User: The target is a lanthionine synthetase C-like family protein from Bacteroides, and the binder is a nanobody.

Target: MGKVDEALLKRIADHQMLHGSFRRDLGVLNGKMGIVLFFFHYARYTGRVLYEDFAGEMLEEVIQELHSDLPIRFSDGLCGIGWGVEYLIQNAFIAGDSDEILEDLDQKIMEWDPRRATDLSFESGLEGVACYASSRLKSTVRNRMPFDQVYLSELEMAVQQKGLRMRLELDDVFVRVIDIGNIEEEVSWKYGLKMIAL

Starting nanobody: QVQLVESGGGLVQPGGSLRLSCAASGFTLSDHIMTWVRQAPGKGPEWIAVINPAGRTFRTDSTKGRFTISRDNAKNTLYLQMTSLKPEDTALYYCAKARTLTRRGRYRGPGTQVTVSS

This is the structural model for those sequences.
């Protein structure tokens, strides 16, 4: 682990506070949900509640803007946003009943038939859906099954039949989230997360 | 009636230690994510540490490991153990429930004053 570049980290935070609310992409890989993850971690790093408040307000915006026309894929859609909510709850950044918060999102995701998947990728295909589903199933305080047994059987079958070998643990997926994309060319929240969350 | 009442503050010399308590009533403390926050005069609030229902804890890097959150479920009480206190730790310390998606703001106690001075 290298030394934290405090000046760059502050420039990242300042840039994202000025521009983050104007992003139309809600997603976790390149949109508002990613910026939310950064500011919750930055709040822990600095101890400054103003960053936690900013992250929470932006998260509320993301949740209020969820609708059935969003794609299900991980990168800019429901699976990634849902995964982000589970990440935040399971790491004690926020409190909430994820079964209640994500119920409509899970129902929408189940409309997608994993047996017919032709895109297997993390960003837009089967792997991303599996990562989200795994995060929901592995919650230690789950009150009920978030997906029906037919859907889960179909998902497991598709993953197995397509030969996907995946690391689905929350922390492994987090590493994937912050590694995708070119971080050298922007004031990237992903580079900020690499400095303070790993 | 939900209540959080902090105690254990006071005047302490630099290098000293102090344990703050936060007694909860009207709810079961271990069912919630609980946090300690401090606020010095003229400054914004500063997050210190959090404990979840399972007992996992997270804390800010800014206090460099000097402060430890814990709880006693039988007493429905949250604690903050502070060591190696410095004048910059002078602040009002309060406990709160963690932020939720379905509720605005946080419920907090009135706080207990910690003053580090020779």
């Amino acid at each position: 682990m290298g030394k934290v570049d405090e000046a760059l980290l502050k420039r990242i935070a300042d840039h994202q506070m000025l521009h983050g609310s104007f992003r139309r992409d809600l997603g976790v890989l390149n949109g508002k949900m990613g910026i939310v993850l950064f500011f919750f971690h930055y709040a822990r790093y600095t101890g400054r509640v103003l960053y936690e408040d900013f992250a929470g307000e932006m998260l509320e915006e993301v949740i209020q803007e969820l609708h059935s026309d969003l794609p299900i894929r991980f990168s800019d859609g429901l699976c990634g946003i849902g995964w982000g909510v589970e990440y935040l709850i399971q790491n004690a950044f926020i409190a909430g009943d994820s079964d209640e918060i994500l119920e409509d999102l899970d129902q929408k995701i189940m409309e997608w038939d994993p047996r017919r998947a032709t895109d297997l990728s993390f960003e837009s295909g089967l792997e991303g859906v599996a990562c989200y589903a795994s995060s929901r199933l592995k919650s230690t305080v789950r009150n009920r099954m978030p997906f029906d047994q037919v859907y889960l059987s179909e998902l497991e079958m598709a993953v197995q039949q397509k030969g996907l070998r995946m690391r689905l643990e929350l922390d492994d997926v987090f590493v994937r989230v912050i590694d995708i994309g070119n971080i050298e060319e922007e004031v990237s929240w992903k580079y900020g997360l690499k400095m303070i969350a790993l | 009636q939900v209540q959080l009442v902090e105690s254990g503050g006071g005047l302490v010399q630099p290098g000293g230690s102090l344990r703050l308590s936060c007694a909860a009533s009207g709810f079961t403390l271990s069912d919630h994510i609980m946090t300690w926050v401090r606020q010095a005069p003229g400054k914004g609030p500063e997050w210190i540490a959090v404990i979840n229902p399972a007992g996992r804890t997270f804390r800010t890097d800014s206090t460099k490991g000097r402060f430890t959150i814990s709880r006693d479920n039988a007493k429905n009480t949250l604690y903050l153990q502070m060591t190696s206190l410095k004048p910059e730790d002078t602040a009002l310390y309060y406990c709160a429930k963690a932020r939720t998606l379905t509720r605005r703001g946080r419920y907090r106690g009135p706080g207990t004053q910690v003053t580090v001075s020779s």

What is the site like?

Reply: It spans helices and loops. The target offers a stretch from Arg44 to Val49, an acidic patch including Glu52 and Asp53, a loop from Ala92 to Ala95, and nonpolar side chains such as Leu59 and Ile63. Numbering is sequential along each chain, not by an antibody scheme. All structures and binding changes here are computed, not measured.

User: If the nanobody had leucine in place of Ile33 and threonine in place of Phe58, would binding suffer?

Reply: Yes, predicted binding suffers. Ile33 in CDR1 rests against target Ala92 and Ala95, and Phe58 in CDR2 against target Arg44, Asn91 and Ala92. The variant cannot be placed reliably, and neither edit can be blamed alone. The start remains the running best.

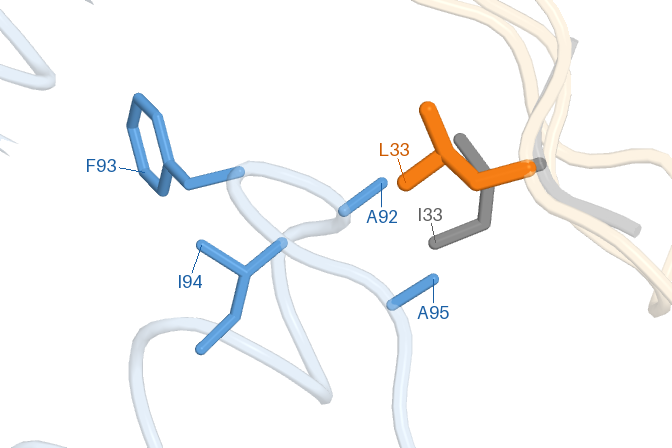
Leucine in place of Ile33 near target Ala92 and Ala95, with the old side chain gray, the new orange and target residues blue. In every panel, a dashed line is a polar contact in that particular model; the text counts only contacts that most of the models share.

User: Is phenylalanine in place of Leu101 likely to hurt?

Reply: Yes, it is predicted to hurt. This CDR3 leucine nestles against target Leu59, Ile94 and Ile101. The variant has no dependable pose, but a rigid ring may be too bulky for that hydrophobic patch.

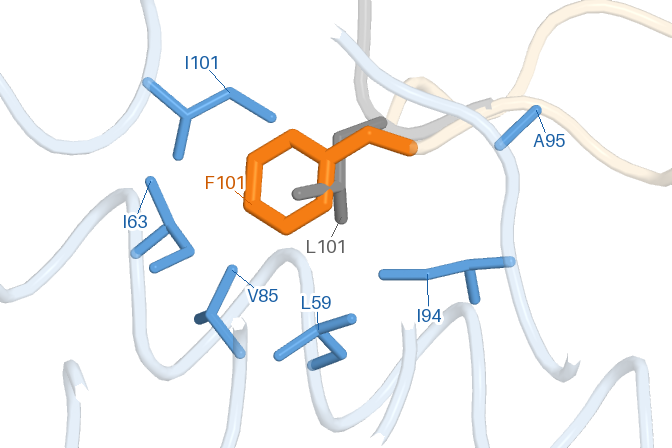
Phenylalanine in place of Leu101, near target Leu59, Ile94 and Ile101.

User: Characterise the effect of tryptophan in place of Asn52.

Reply: Unfavourable: modelled binding suffers. Asn52 in CDR2 only grazes target Ala92. There may be no room for an indole, though the variant's placement is too uncertain to tell.

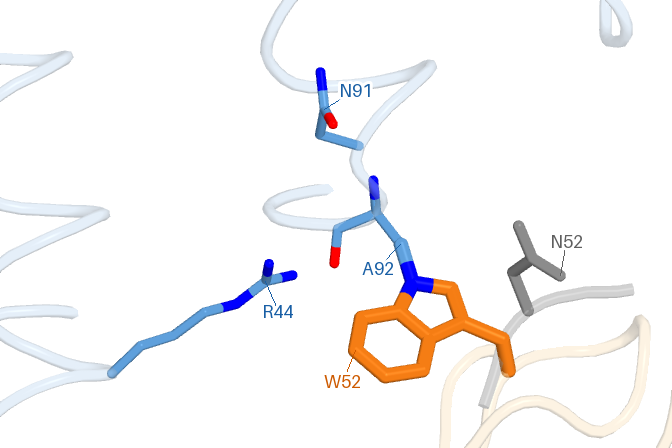
Tryptophan in place of Asn52, near target Arg44, Asn91 and Ala92.

User: Choose one label for tryptophan in place of Thr100: beneficial, detrimental or neutral.

Reply: Detrimental, by prediction. Thr100 in CDR3 lies against target Ala95, and no convincing complex emerges with tryptophan. Perhaps the large ring crowds the two loops.

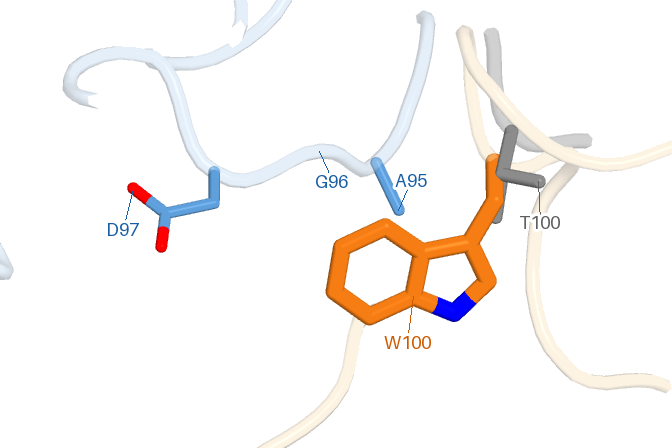
Tryptophan in place of Thr100, near target Ala95, Gly96 and Asp97.

User: Does leucine in place of Arg106 make the binder stickier?

Reply: No, it is predicted to be less sticky. Arg106 in CDR3 forms a salt bridge with target Glu52. Without a trustworthy pose, it is unclear whether losing that bridge matters or leucine simply suits this polar spot poorly.

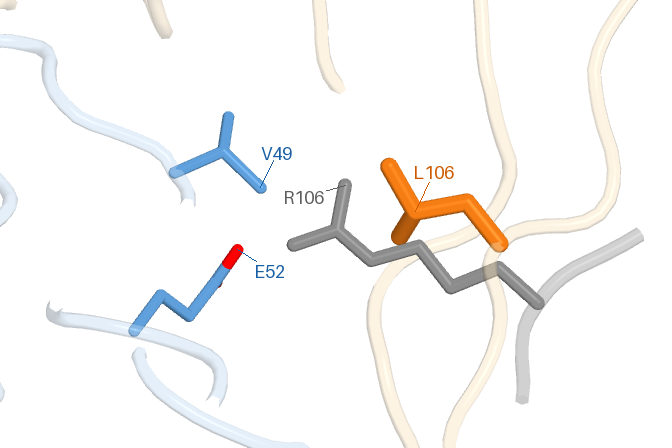
Leucine in place of Arg106, near target Val49 and Glu52.

User: Does binding get worse or better with glutamate in place of Arg56 and leucine in place of Phe58?

Reply: Worse, the prediction says. Arg56 in CDR2 only brushes target Gln90 and Asn91, while Phe58 is well packed. Reversing the charge and removing the ring together leave the pose unresolved, and their effects cannot be separated.

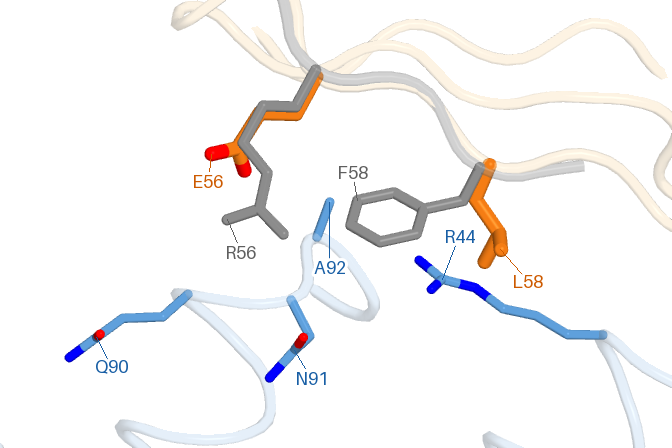
Glutamate in place of Arg56 and leucine in place of Phe58, laid onto the earlier pose near target Arg44 and Gln90 to Ala92.

User: Would binding suffer with just glycine in place of Phe58?

Reply: Yes, it is expected to suffer. Glycine leaves no side chain to cover target Arg44, Asn91 and Ala92, and the variant finds no clear placement. This single edit suggests that the ring's packing matters.

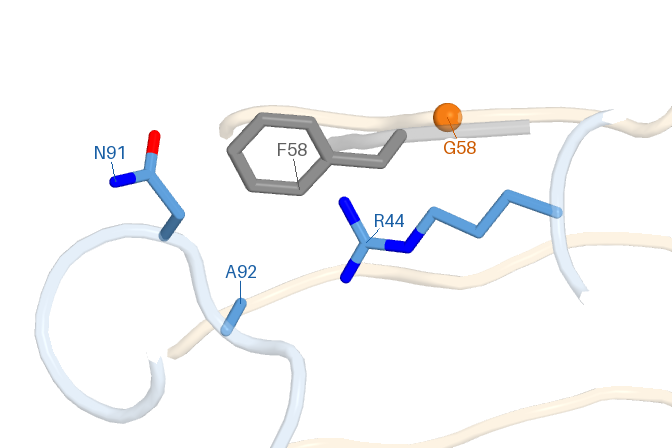
Glycine in place of Phe58, near target Arg44, Asn91 and Ala92.

User: Still working from the start, is isoleucine in place of Leu101 likely to hurt?

Reply: No, it is predicted to help greatly, and this becomes the running best. Like leucine, it meets target Leu59, Ile94 and Ile101, while binder Arg99 gains packing against target Glu52. Branching nearer the backbone may fit the patch better, though such similar contacts hardly explain so large a gain.

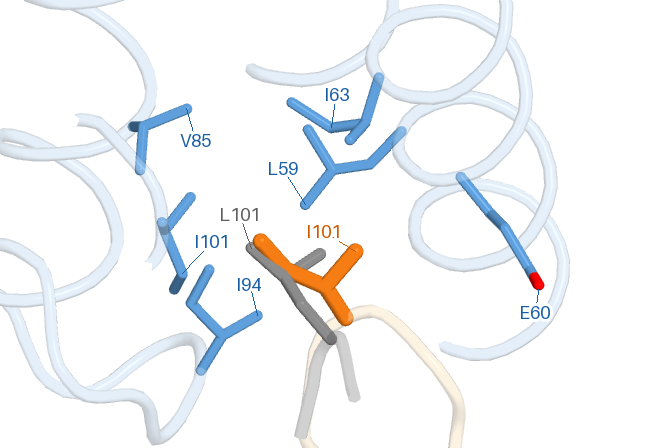
Isoleucine in place of Leu101, near target Leu59, Ile63, Ile94 and Ile101.

User: Characterise serine in place of Val50 together with isoleucine in place of Arg99.

Reply: Strongly unfavourable in the prediction. Val50 in CDR2 touches target Ala92. Arg99 in CDR3 lies along target Phe40, Glu52, Gly56 and Ile94, forms a salt bridge with Asp53 and pairs backbones with Ala95. The variant has no reliable pose, and either the lost charge or altered packing could be responsible.

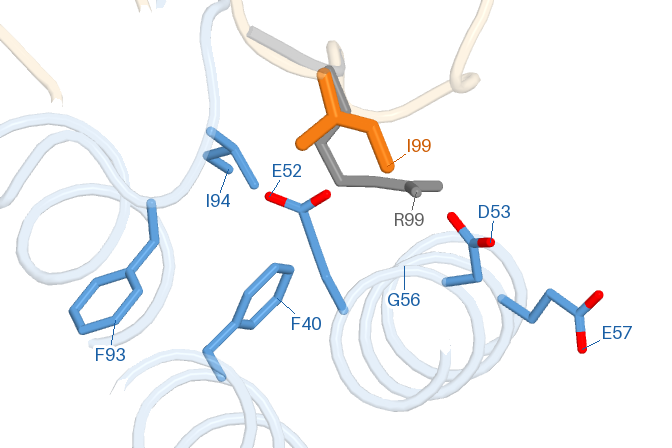
Isoleucine in place of Arg99, near target Phe40, Glu52, Asp53 and Ile94.

User: Is leucine in place of Val50 beneficial, detrimental or neutral?

Reply: Detrimental, by a large predicted margin. Leucine still reaches target Ala92, but binder Arg99 loses its packing against target Glu52. The longer side chain may nudge the interface out of register.

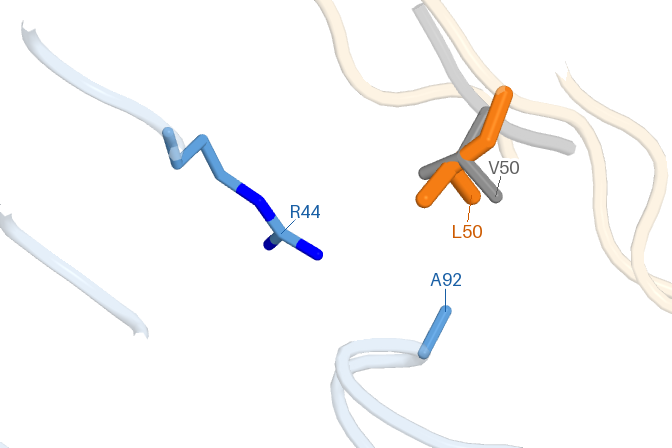
Leucine in place of Val50, near target Arg44 and Ala92.

User: Do lysine in place of Arg103 and aspartate in place of Arg106 make it stickier?

Reply: Yes, stickier as modelled, and both CDR3 edits join the running best. Arg103 forms salt bridges with target Asp53 and Glu57, and Arg106 with target Glu52 and Asp53, yet neither replacement holds a consistent contact. The contacts don't explain the gain, and neither edit can take sole credit.

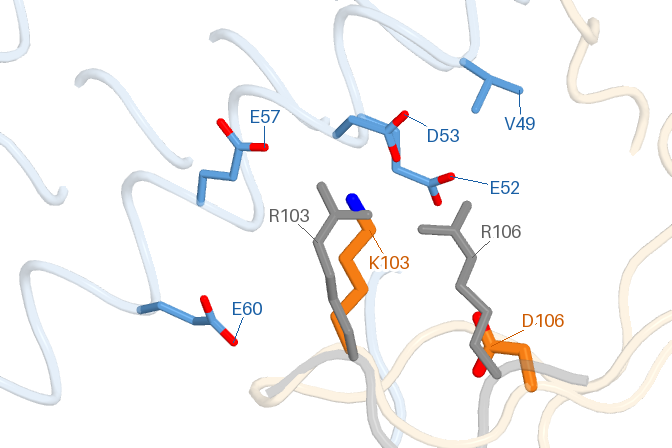
Lysine in place of Arg103 and aspartate in place of Arg106, near target Glu52, Asp53 and Glu57.

User: Is binding worse or better with glutamine in place of Ile33?

Reply: Better, by prediction, so this edit is carried forward too. Glutamine keeps the packing against target Ala92 and Ala95 and adds hydrogen bonds to the backbone of target Ala92 and Ile94. Binder Thr100 also picks up contact with target Ala95. The amide plausibly satisfies backbone groups that a hydrocarbon cannot.

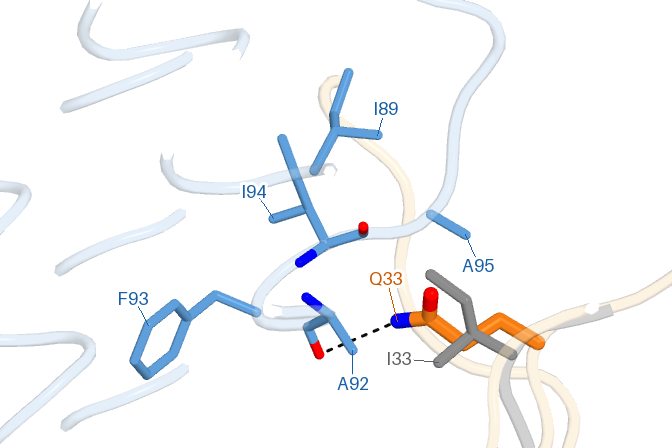
Glutamine in place of Ile33, near target Ala92, Ile94 and Ala95.

User: With threonine in place of Arg56 and tryptophan in place of Arg59, would binding suffer?

Reply: Yes, computed binding suffers badly. In the running best, Arg56 hydrogen-bonds to the backbone of target Gln90, whereas threonine makes no lasting contact. Position 59, also in CDR2, skims target Arg44 either way. Binder Asp61 and Ser62 lose their backbone hydrogen bonds with target Arg44 and Tyr45, suggesting that the disturbance spreads.

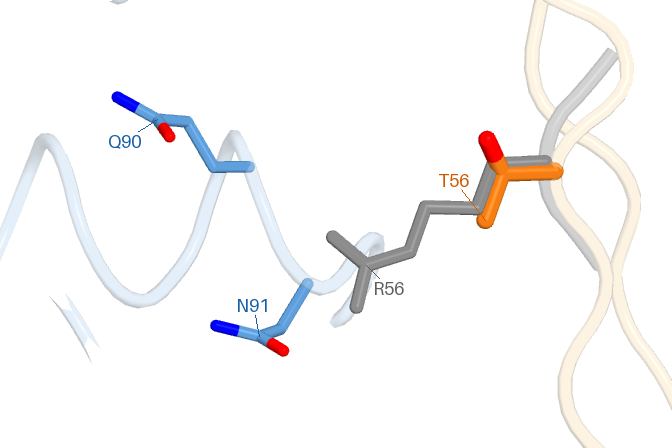
Threonine in place of Arg56, near target Gln90 and Asn91.

User: Is glycine in place of Gln33 likely to hurt?

Reply: Yes, it is expected to hurt. Glutamine's packing and hydrogen bonds give way to a faint touch on target Ala95, and binder Ser62 loses its backbone bond with target Tyr45. This position seems to need a side chain that reaches the target loop.

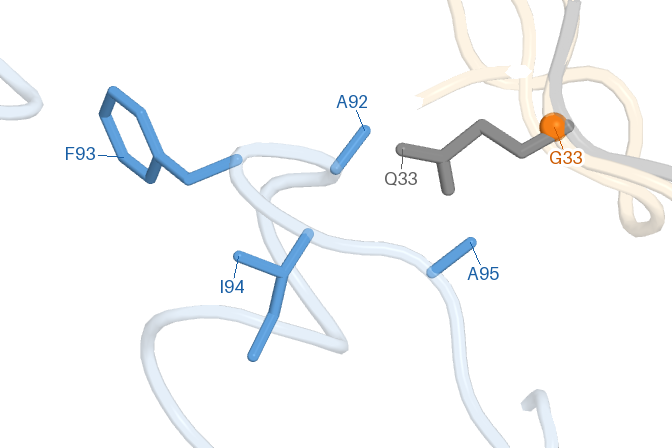
Glycine in place of Gln33, near target Ala92 to Ala95.

User: Characterise tyrosine in place of Arg56 together with tryptophan in place of Arg59.

Reply: Very unfavourable: predicted binding falls sharply. Tyrosine trades the bond to target Gln90 for packing against target Thr140, and Trp59 scarcely meets target Arg44. Binder Trp47 gains a hydrogen bond to the backbone of target Ala43 and contact with target Gly47. However, binder Asp61 and Ser62 lose their backbone bonds, and Arg99 slips off target Glu52. Both rounds with Trp59 also remove Arg56, so the cause stays open.

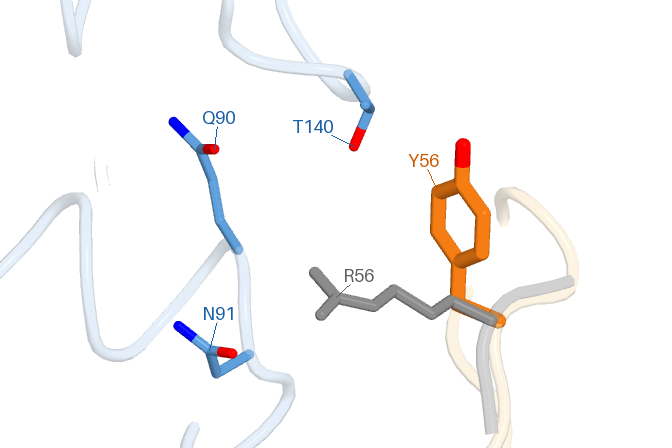
Tyrosine in place of Arg56, near target Gln90, Asn91 and Thr140.

User: Which label fits aspartate in place of Phe58: beneficial, detrimental or neutral?

Reply: Severely detrimental, as computed. A short, charged group replaces the ring lying against target Arg44, Asn91 and Ala92, and no credible pose results. Despite the nearby arginine, this spot appears to favour broad packing over an opposite charge.

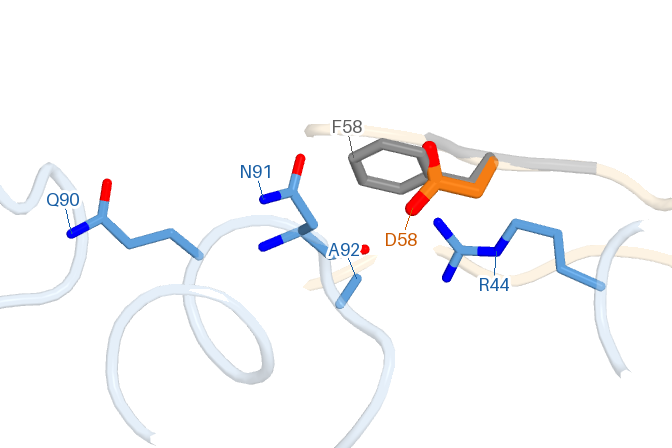
Aspartate in place of Phe58, laid onto the earlier pose near target Arg44, Asn91 and Ala92.

User: Do tyrosine in place of Arg56 and glycine in place of Arg104 make it stickier?

Reply: No, far less sticky in the prediction. The edits remove the side chain bonding to target Gln90 and a CDR3 salt bridge with target Asp53. The variant's position is uncertain, and either loss could matter.

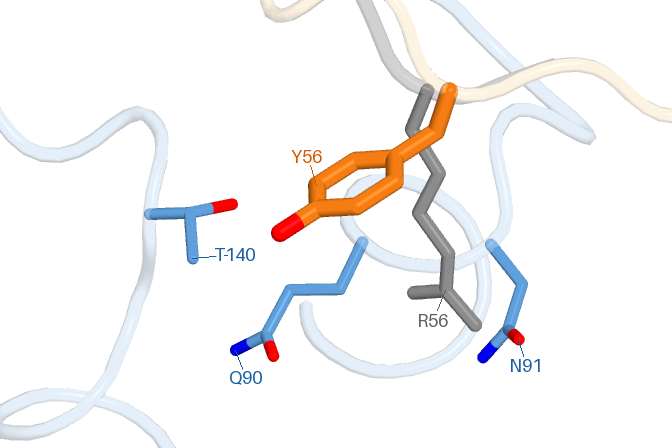
Tyrosine in place of Arg56, beside target Gln90, Asn91 and Thr140.

User: Which design is best overall?

Reply: The one with glutamine in place of Ile33, isoleucine in place of Leu101, lysine in place of Arg103 and aspartate in place of Arg106. It is predicted to bind far better than the start, with a confidently modelled interface.

Its sequence: QVQLVESGGGLVQPGGSLRLSCAASGFTLSDHQMTWVRQAPGKGPEWIAVINPAGRTFRTDSTKGRFTISRDNAKNTLYLQMTSLKPEDTALYYCAKARTITKRGDYRGPGTQVTVSS

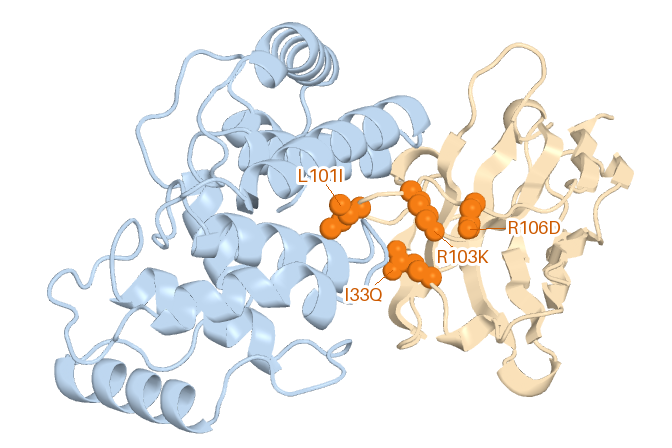
The whole final complex, with the target pale blue, the binder pale orange and side chains that differ from the start as orange spheres.

User: What does this target want from a binder?

Reply: The predictions favour isoleucine at binder position 101 for the hydrophobic patch, glutamine at 33 to hydrogen-bond with the target loop's backbone, and phenylalanine at 58 for broad packing. Binder framework residues Pro45, Trp47 and Thr60 to Ser62 hold the target's backbone between Arg44 and Val49.

They also favour keeping the binder's arginines at 56, 59, 99 and 104, though each is changed only alongside another edit. Not every salt bridge to the acidic patch is needed, since binder Lys103 and Asp106 together fare better without any. The predictions discourage extra bulk at binder positions 50, 52, 100 and 101, leucine at 106, glycine at 33 and loss of the ring at 58.